User: Which surface of the target does this nanobody cover? The target is an IrrE N-terminal-like domain-containing protein from Gammaproteobacteria, possibly just one domain of it.

Target sequence: MIYIEGGTKTQRALSKELYYFCSQELAIKKQIDIDLKIQDIENAQAWTDHEGEGKFYIDIEKDLSSDQFITAFCHEMIHVIQHLRDKPISEKEAYQMESGLSEQFKLLNKN

Starting nanobody: QVQLQESGGGLVQAGGSLRLSCAASGNIRTYGHRGWYRQAPGKEREFVAAIFTFNITSYADSVKGRFTISRDNAKNTVYLQMNSLKPEDTAVYYCASGFGEYWGQGTQVTVSS

This is the structural model for those sequences.
């Protein structure tokens, strides 16, 4: 489940679609809960925190273009799957993967 | 029984080429993320290439322009074409599905100078 606080109508709609897309693409089969807060944040465009037992908190910067928002969301979902797979939390891996996810999402939504 | 099986590794001279295959069996779906990773002796496993459902790809900087990932959904198989191989590409190459949900056993690639 994804629970969304803040953001524009467009950002909230994108978040629901991105959550479903990323879950399918990354094979997230576990029941998880994401609390997303779209707000002004300092020194980052987004971040993810794992409380354990499939509970995640994600903050994403409010003042982003739709393309930037999509990319930031995909980046944080890489951190979600890193946690679910017991992988090291790697910013390098997240940056390596985010463009593939975000470009694929944008391709699906233009057709 | 879910399984990923790599093949196509071997010994090759620098500047040469190899093509790796990763066949998926069991209940591994034909869509979603597939990836190649590699691990050299004494090093951490590192990302090499990824392909997503509609063939959008991503590559590590060290292999861009030399390696190409592709998939054949009819065979549930992913390929890694490796060209212009360097001794630094020497590693065990692993395929993965679902961002590490399943891993293959690995195939050795050795590039001699």
């Amino acid at each position: 489940m994804i629970y969304i606080e803040g953001g524009t109508k467009t950002q909230r709609a994108l978040s629901k679609e991105l959550y479903y897309f990323c879950s399918q693409e990354l094979a997230i089969k576990k029941q998880i809960d994401i609390d997303l807060k779209i707000q002004d944040i300092e020194n980052a465009q987004a971040w993810t925190d794992h409380e354990g037992e499939g509970k995640f908190y994600i903050d994403i910067e409010k003042d982003l273009s739709s393309d930037q928002f999509i990319t930031a969301f995909c980046h944080e979902m890489i951190h979600v799957i890193q946690h679910l797979r017991d992988k090291p939390i790697s910013e390098k891996e997240a940056y390596q993967m985010e463009s593939g996810l975000s470009e694929q999402f944008k391709l699906l939504n233009k057709n | 029984q879910v399984q990923l099986q790599e093949s196509g590794g071997g010994l090759v001279q620098a500047g040469g080429s190899l093509r790796l295959s990763c066949a998926a069996s069991g209940n591994i779906r034909t869509y979603g993320h597939r990836g190649w990773y590699r691990q050299a002796p004494g090093k951490e496993r590192e990302f090499v290439a990824a392909i997503f459902t509609f063939n959008i790809t991503s590559y590590a900087d060290s292999v861009k322009g030399r390696f190409t990932i592709s998939r054949d959904n009819a065979k549930n198989t992913v390929y890694l074409q490796m060209n212009s191989l360097k001794p630094e590409d020497t590693a065990v190459y692993y395929c993965a599905s679902g961002f590490g949900e399943y891993w293959g056993q690995g195939t050795q690639v050795t590039v001699s100078s």

Expert: It covers a mostly helical surface, where target Leu26, Ile81, Met97 and Leu101 lie among polar residues such as Glu25, Arg85, Glu93 and Gln104. Numbering runs sequentially along each chain, not by an antibody scheme. Every structure and binding effect here is a computed judgment of a modelled interface, not a measurement.

User: Take the best design so far as the reference, beginning with that nanobody. Which binds more strongly, Phe54Arg or the reference?

Expert: The reference, by a wide predicted margin. Phe54 in CDR2 rests against target Gln104 and Leu108, and its backbone hydrogen-bonds to Gln104. With arginine, no reliable pose emerges, perhaps because a charged group is a poor cover for leucine.

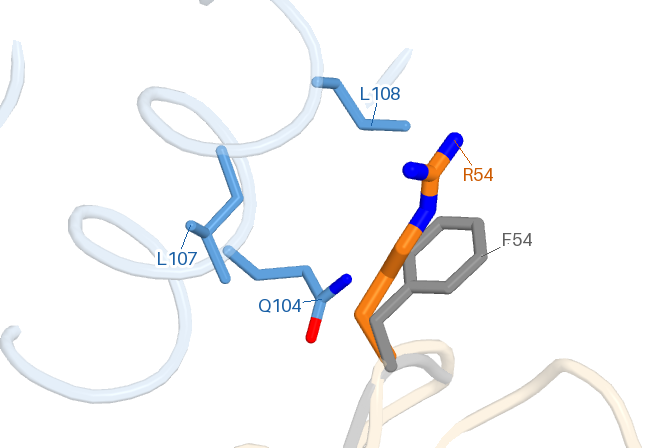
Phe54Arg near target Gln104, Leu107 and Leu108, with the old side chain gray, the new one orange and the target's residues blue. Only one of the repeated predictions is pictured each time, with dashes for its possible hydrogen bonds; the description keeps to bonds found in a majority of the models.

User: Suppose Phe52Met is introduced. What happens to binding?

Expert: It is predicted to weaken sharply. Phe52, also in CDR2, lies against target Glu25, Gly100 and Leu101, whereas the methionine variant cannot be placed with confidence. Glycine leaves a helix surface exposed, which a flat ring may cover better than a flexible chain.

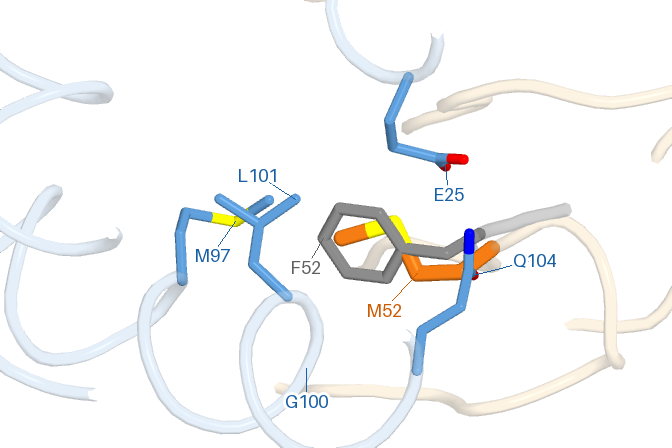
Phe52Met beside target Glu25, Gly100 and Leu101.

User: Phe52Ile: gain, loss or wash?

Expert: A large predicted loss. The ring's contacts give way to an uncertain pose again. Isoleucine is hydrophobic too, so shape seems to matter here.

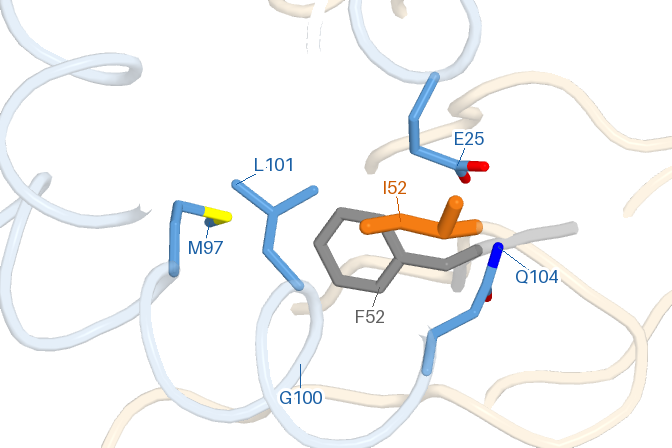
Phe52Ile, laid onto the earlier design's pose, near target Glu25, Gly100 and Leu101.

User: Is the Phe99Leu version a better binder than the reference?

Expert: Yes, it is predicted to be, and it becomes the reference. In CDR3, leucine keeps phenylalanine's contacts with target Leu26, Ile78, Ile81 and Met97. It stops packing against target Lys87 and Glu93, but gains a backbone hydrogen bond to Lys87. The smaller side chain may fit the hydrophobic patch without crowding its charged rim. Elsewhere, binder His33 now touches target Leu26, while binder Thr53 loses its backbone bond to target Gln104.

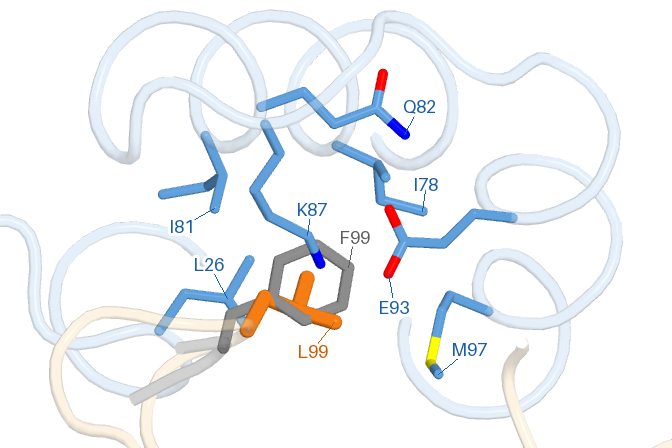
Phe99Leu among target Leu26, Ile78, Ile81, Lys87 and Met97.

User: Were the binder to carry Asn55Tyr, how would it fare?

Expert: Likely on par with the reference, which stays. Either residue at this CDR2 position only grazes target Gln104, so the ring has little to act on.

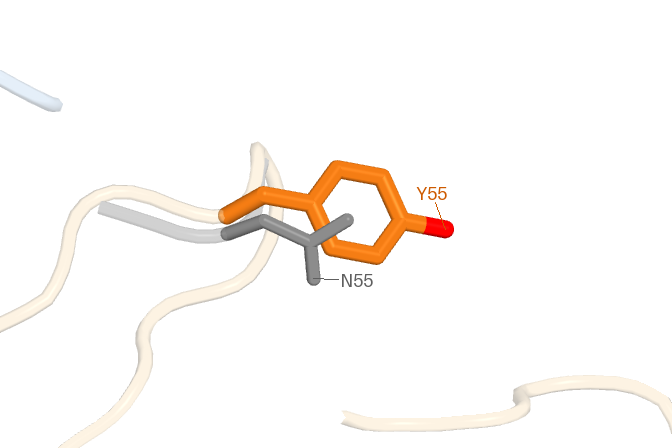
Asn55Tyr, with no target residue close enough to be drawn.

User: Is Phe52Val predicted to be the better binder?

Expert: No, it is predicted to be far worse. In the current reference, Phe52 touches target Gln104 as well as Glu25, Gly100 and Leu101. Valine yields no dependable pose and is probably too short to span them.

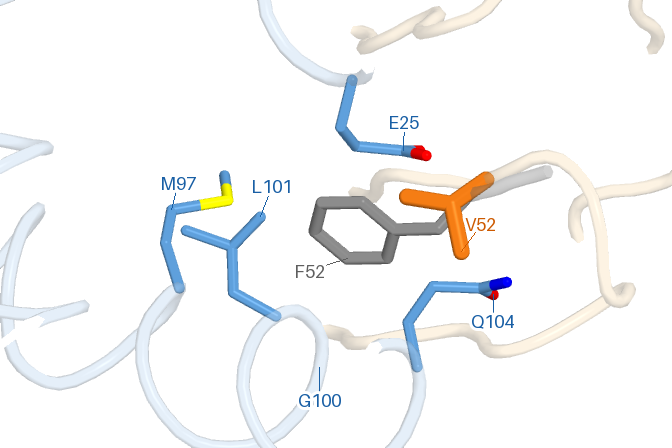
Phe52Val, laid onto the earlier design's pose, near target Glu25, Gly100, Leu101 and Gln104.

User: Rank Thr53Lys+Gly98Leu against the reference.

Expert: The reference appears much stronger. Thr53 in CDR2 hydrogen-bonds to target Glu25 through both side chain and backbone, and the backbone of Gly98 in CDR3 bonds to target Arg85. The variant has no convincing pose. Either mutation could disturb these close contacts, and the trial cannot separate them.

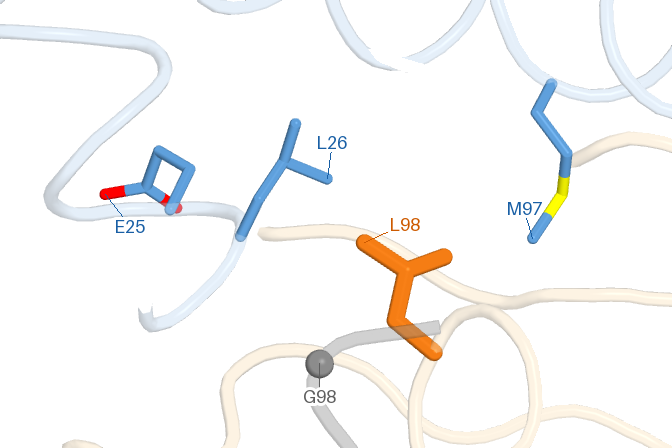
Gly98Leu near target Glu25, Leu26 and Met97.

User: What would Gly32Ser+Gly100Leu do to binding?

Expert: It would probably weaken it greatly. Binder Gly32 in CDR1 only brushes target Glu25, and binder Gly100 in CDR3 only brushes target Arg85, yet the variant's placement becomes uncertain. The contacts do not explain this or single out either mutation.

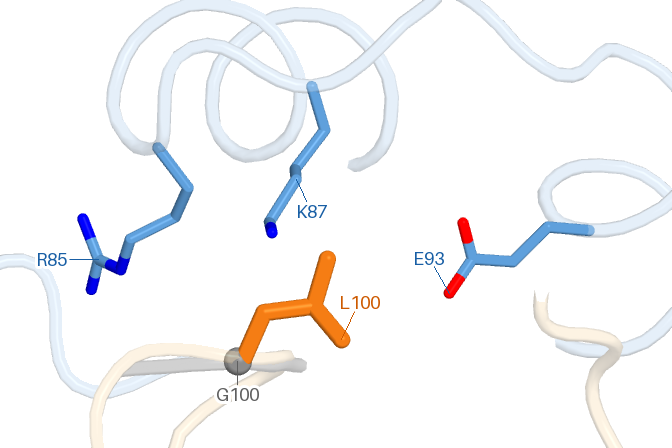
Gly100Leu near target Arg85, Lys87 and Glu93.

User: Is Thr53His a gain, a loss or a wash?

Expert: A heavy loss, as modelled. Threonine's hydrogen bonds to target Glu25 give way to an unreliable pose. A small hydroxyl side chain may meet that carboxylate at a distance that a bulkier residue cannot match.

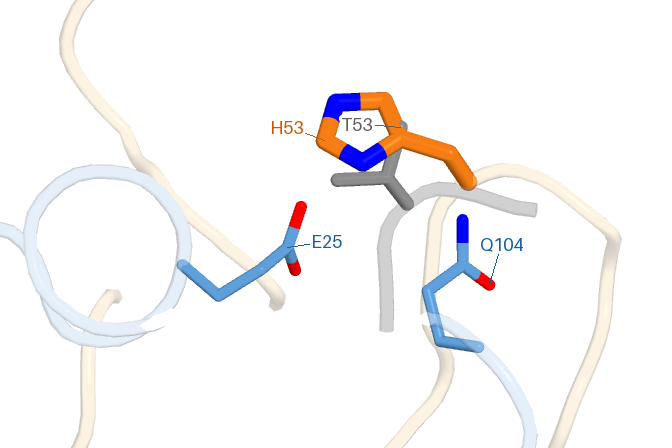
Thr53His beside target Glu25 and Gln104.

User: Does Glu101Tyr make a better binder?

Expert: No, a much poorer one is expected. Binder Glu101 in CDR3 lies against target Lys29 and Arg85 and forms a salt bridge with Lys29. Tyrosine gives no trustworthy pose, plausibly because it removes a negative charge between basic residues.

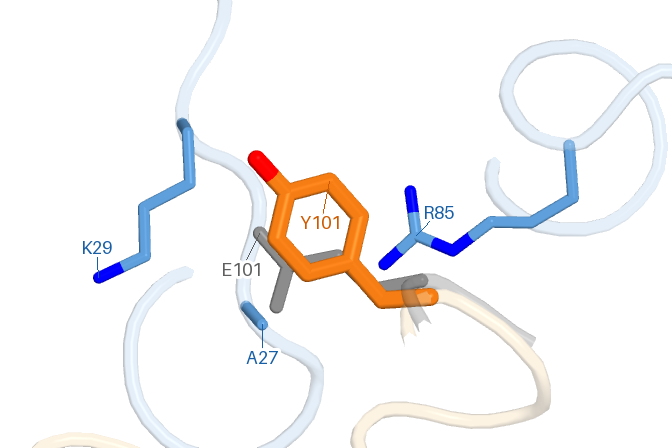
Glu101Tyr near target Ala27, Lys29 and Arg85.

User: How would the binder fare with Ala50Ile?

Expert: Likely worse than the reference. Ala50 in CDR2 touches target Met97, but isoleucine holds no consistent contact. Binder Arg29 loses its bond to the backbone of target Gln24, and binder His33 trades its backbone bonds to target Glu25 for a side-chain bond. New bonds link binder Tyr37 to target Lys87 and binder Ser58 to target Gly100. The extra bulk seems to shift the whole binder.

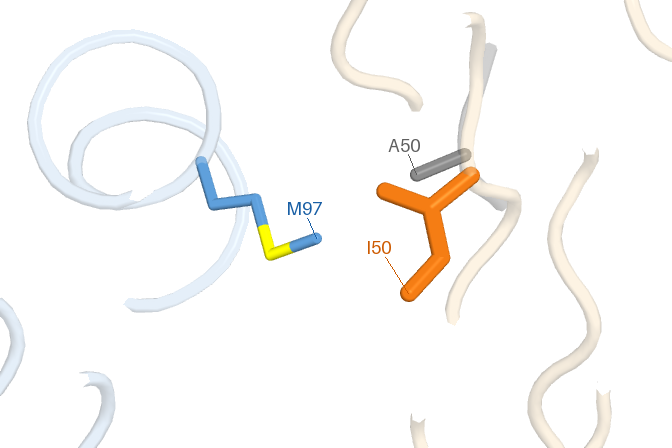
Ala50Ile beside target Met97.

User: Is Tyr102Thr predicted to bind better?

Expert: No, far worse. Tyr102 in CDR3 hardly reaches target Lys29, yet threonine leaves the pose unresolved. Contacts do not account for that, although the ring might support the loop's shape.

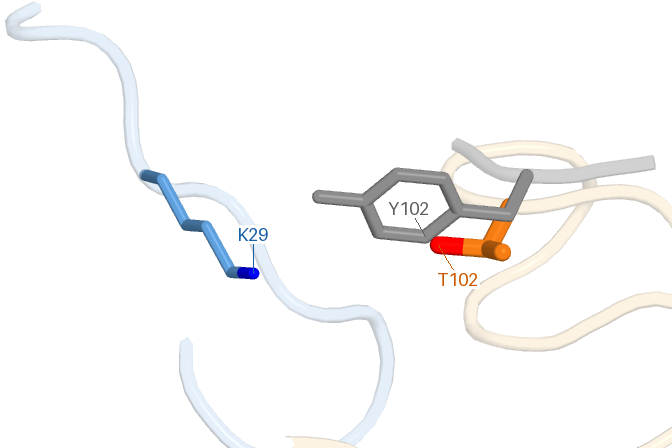
Tyr102Thr near target Lys29.

User: Which is stronger, Arg29Leu or the reference?

Expert: The reference is predicted to bind more strongly. Arg29 in CDR1 hydrogen-bonds to the backbone and side chain of target Gln24 and touches target Ala27. Leucine cannot make those bonds and finds no lasting contact. Binder Tyr37 also loses its bond to target Glu93. A new salt bridge from binder Glu101 to target Arg85 and a bond from binder Tyr102 to target Lys29 apparently do not compensate.

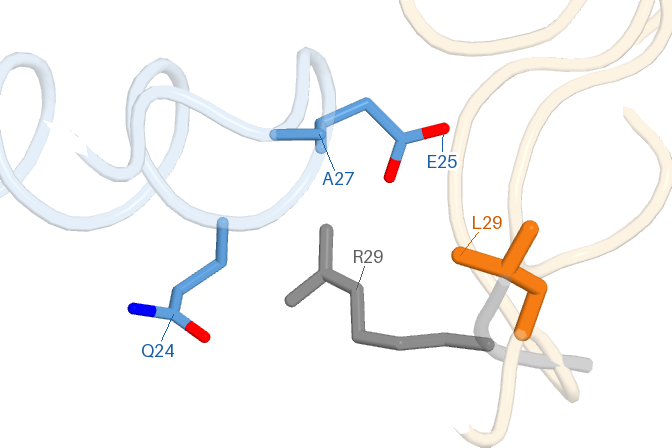
Arg29Leu near target Gln24, Glu25 and Ala27.

User: Suppose Phe52Asn+Leu99Val goes in. What happens?

Expert: Predicted binding falls steeply, with no credible pose. Asparagine replaces the ring over target Gly100 and Leu101, while valine shortens the side chain that reaches target Leu26, Ile81 and Met97. Earlier trials make losing Phe52 a sufficient explanation, so valine's own effect is unknown.

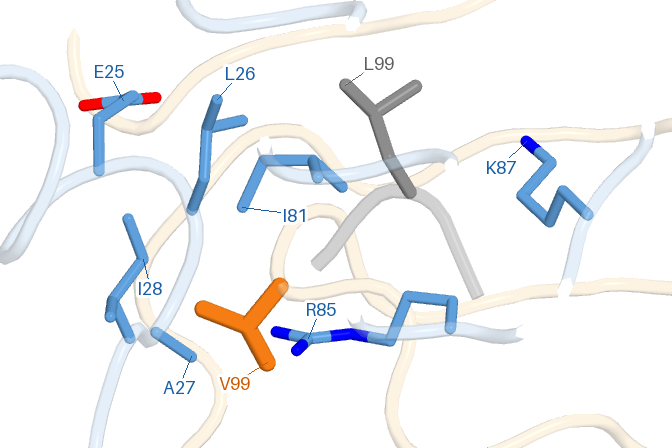
Leu99Val, laid onto the earlier design's pose, near target Leu26, Ile81 and Lys87.

User: Gain, loss or wash for Leu99Arg+Gly100Phe?

Expert: A large computed loss, and the pose is uncertain. Arginine brings a charge to the position that packs against target Leu26, Ile78, Ile81 and Met97, while phenylalanine replaces a glycine that skims target Arg85. The charge is a plausible cause, but neither mutation is isolated.

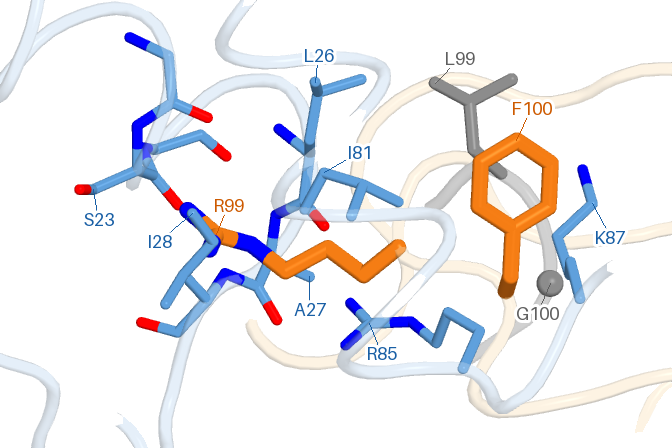
Leu99Arg+Gly100Phe, laid onto the earlier design's pose, near target Leu26, Ile81, Arg85 and Lys87.

User: Is the Phe52Asn+Ile56Gln version a better binder?

Expert: No, it is expected to be far poorer. Phe52 and its CDR2 neighbor Ile56 both cover target Gly100 and Gln104, and the polar pair finds no reliable placement. With Phe52 gone, this says little about glutamine itself.

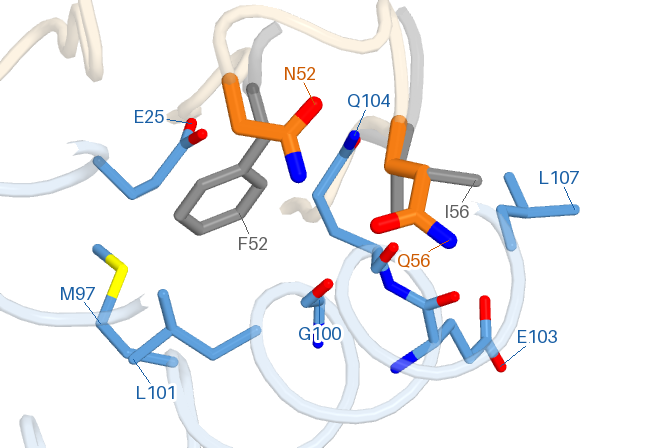
Phe52Asn+Ile56Gln, laid onto the earlier design's pose, near target Gly100, Leu101 and Gln104.

User: Were the binder to carry Ile56Val, how would it compare?

Expert: Likely better, so it becomes the reference. Valine keeps the contacts with target Gly100 and Gln104 and adds target Glu103, perhaps because a shorter side chain sits closer to the helix. That comes despite losing binder Tyr37's bond to target Glu93, binder Leu99's contact with target Ile81, and binder Glu101's packing against target Lys29.

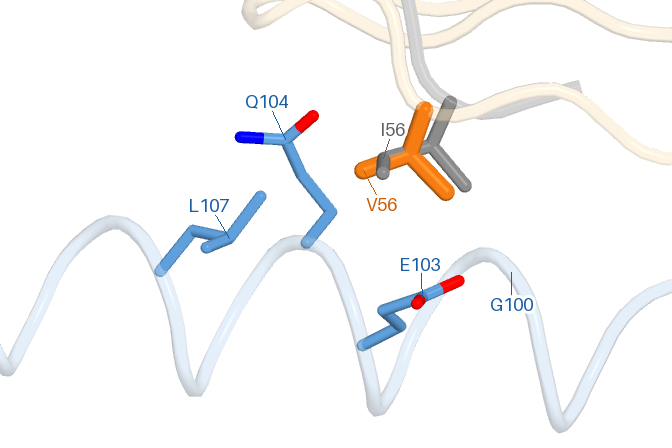
Ile56Val beside target Gly100, Glu103 and Gln104.

User: Is His33Ala+Gly100Tyr predicted to be the better binder?

Expert: Yes, it is predicted better, and both mutations carry forward. In CDR1, Ala33 keeps histidine's backbone bonds to target Glu25 and packs against Glu25 instead of Leu26. Where glycine scarcely met target Arg85, binder Tyr100 lies against target Ile81, Gln82, Arg85, Lys87 and Met97, and hydrogen-bonds to Gln82 and Glu93. A ring tipped with a hydroxyl suits such a mixed surface, though neither mutation can take sole credit.

In the framework, Tyr37 gains contact with target Met97, and Phe47 a backbone bond to target Glu93. Binder Arg29 gains a bond to target Gln24 but leaves Ala27, while binder Ala50 and Leu99 lose touch with target Met97 and Ile78, respectively.

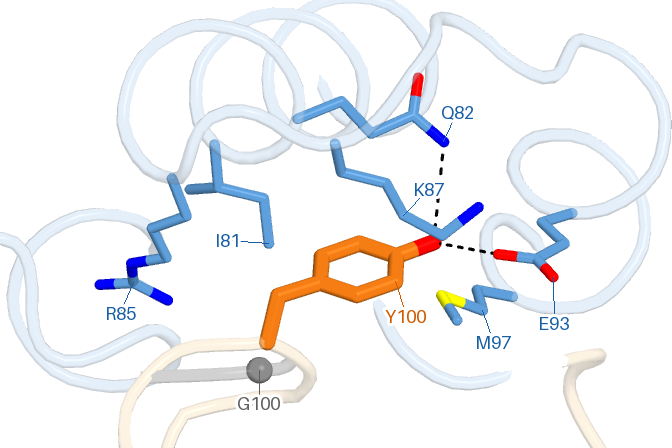
Gly100Tyr among target Ile81, Gln82, Arg85, Lys87, Glu93 and Met97.

User: Which design is best overall?

Expert: The one carrying His33Ala+Ile56Val+Phe99Leu+Gly100Tyr. It is predicted to bind far better than the start, with moderate confidence in the modelled interface.

Final sequence: QVQLQESGGGLVQAGGSLRLSCAASGNIRTYGARGWYRQAPGKEREFVAAIFTFNVTSYADSVKGRFTISRDNAKNTVYLQMNSLKPEDTAVYYCASGLYEYWGQGTQVTVSS

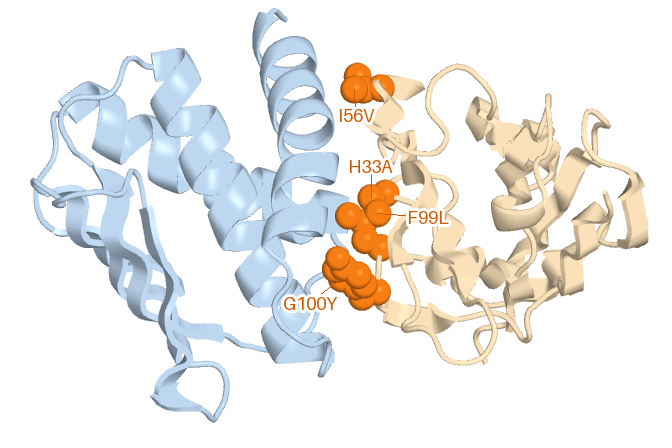
The final complex, with the target pale blue, the binder pale orange and the side chains that differ from the start as orange spheres.

User: So what does this target want from a binder?

Expert: The predictions favor hydrophobic CDR2 side chains along the helix bearing target Gly100 and Gln104: phenylalanine at binder positions 52 and 54, and a compact valine at 56. In CDR3, they favor Leu99 against target Leu26, Ile81 and Met97, and Tyr100 reaching target Gln82 and Glu93, at least when paired with Ala33.

Around these, they favor polar anchors: binder Arg29 at target Gln24, binder Thr53 and the backbone of position 33 at target Glu25, and binder Glu101 near target Arg85. Binder position 55 seems tolerant.

They argue against non-aromatic replacements for binder Phe52, arginine at 54, extra bulk at 50 or 53, and removing the charges at 29 or 101. They also favor keeping binder Tyr102, although it makes almost no contact.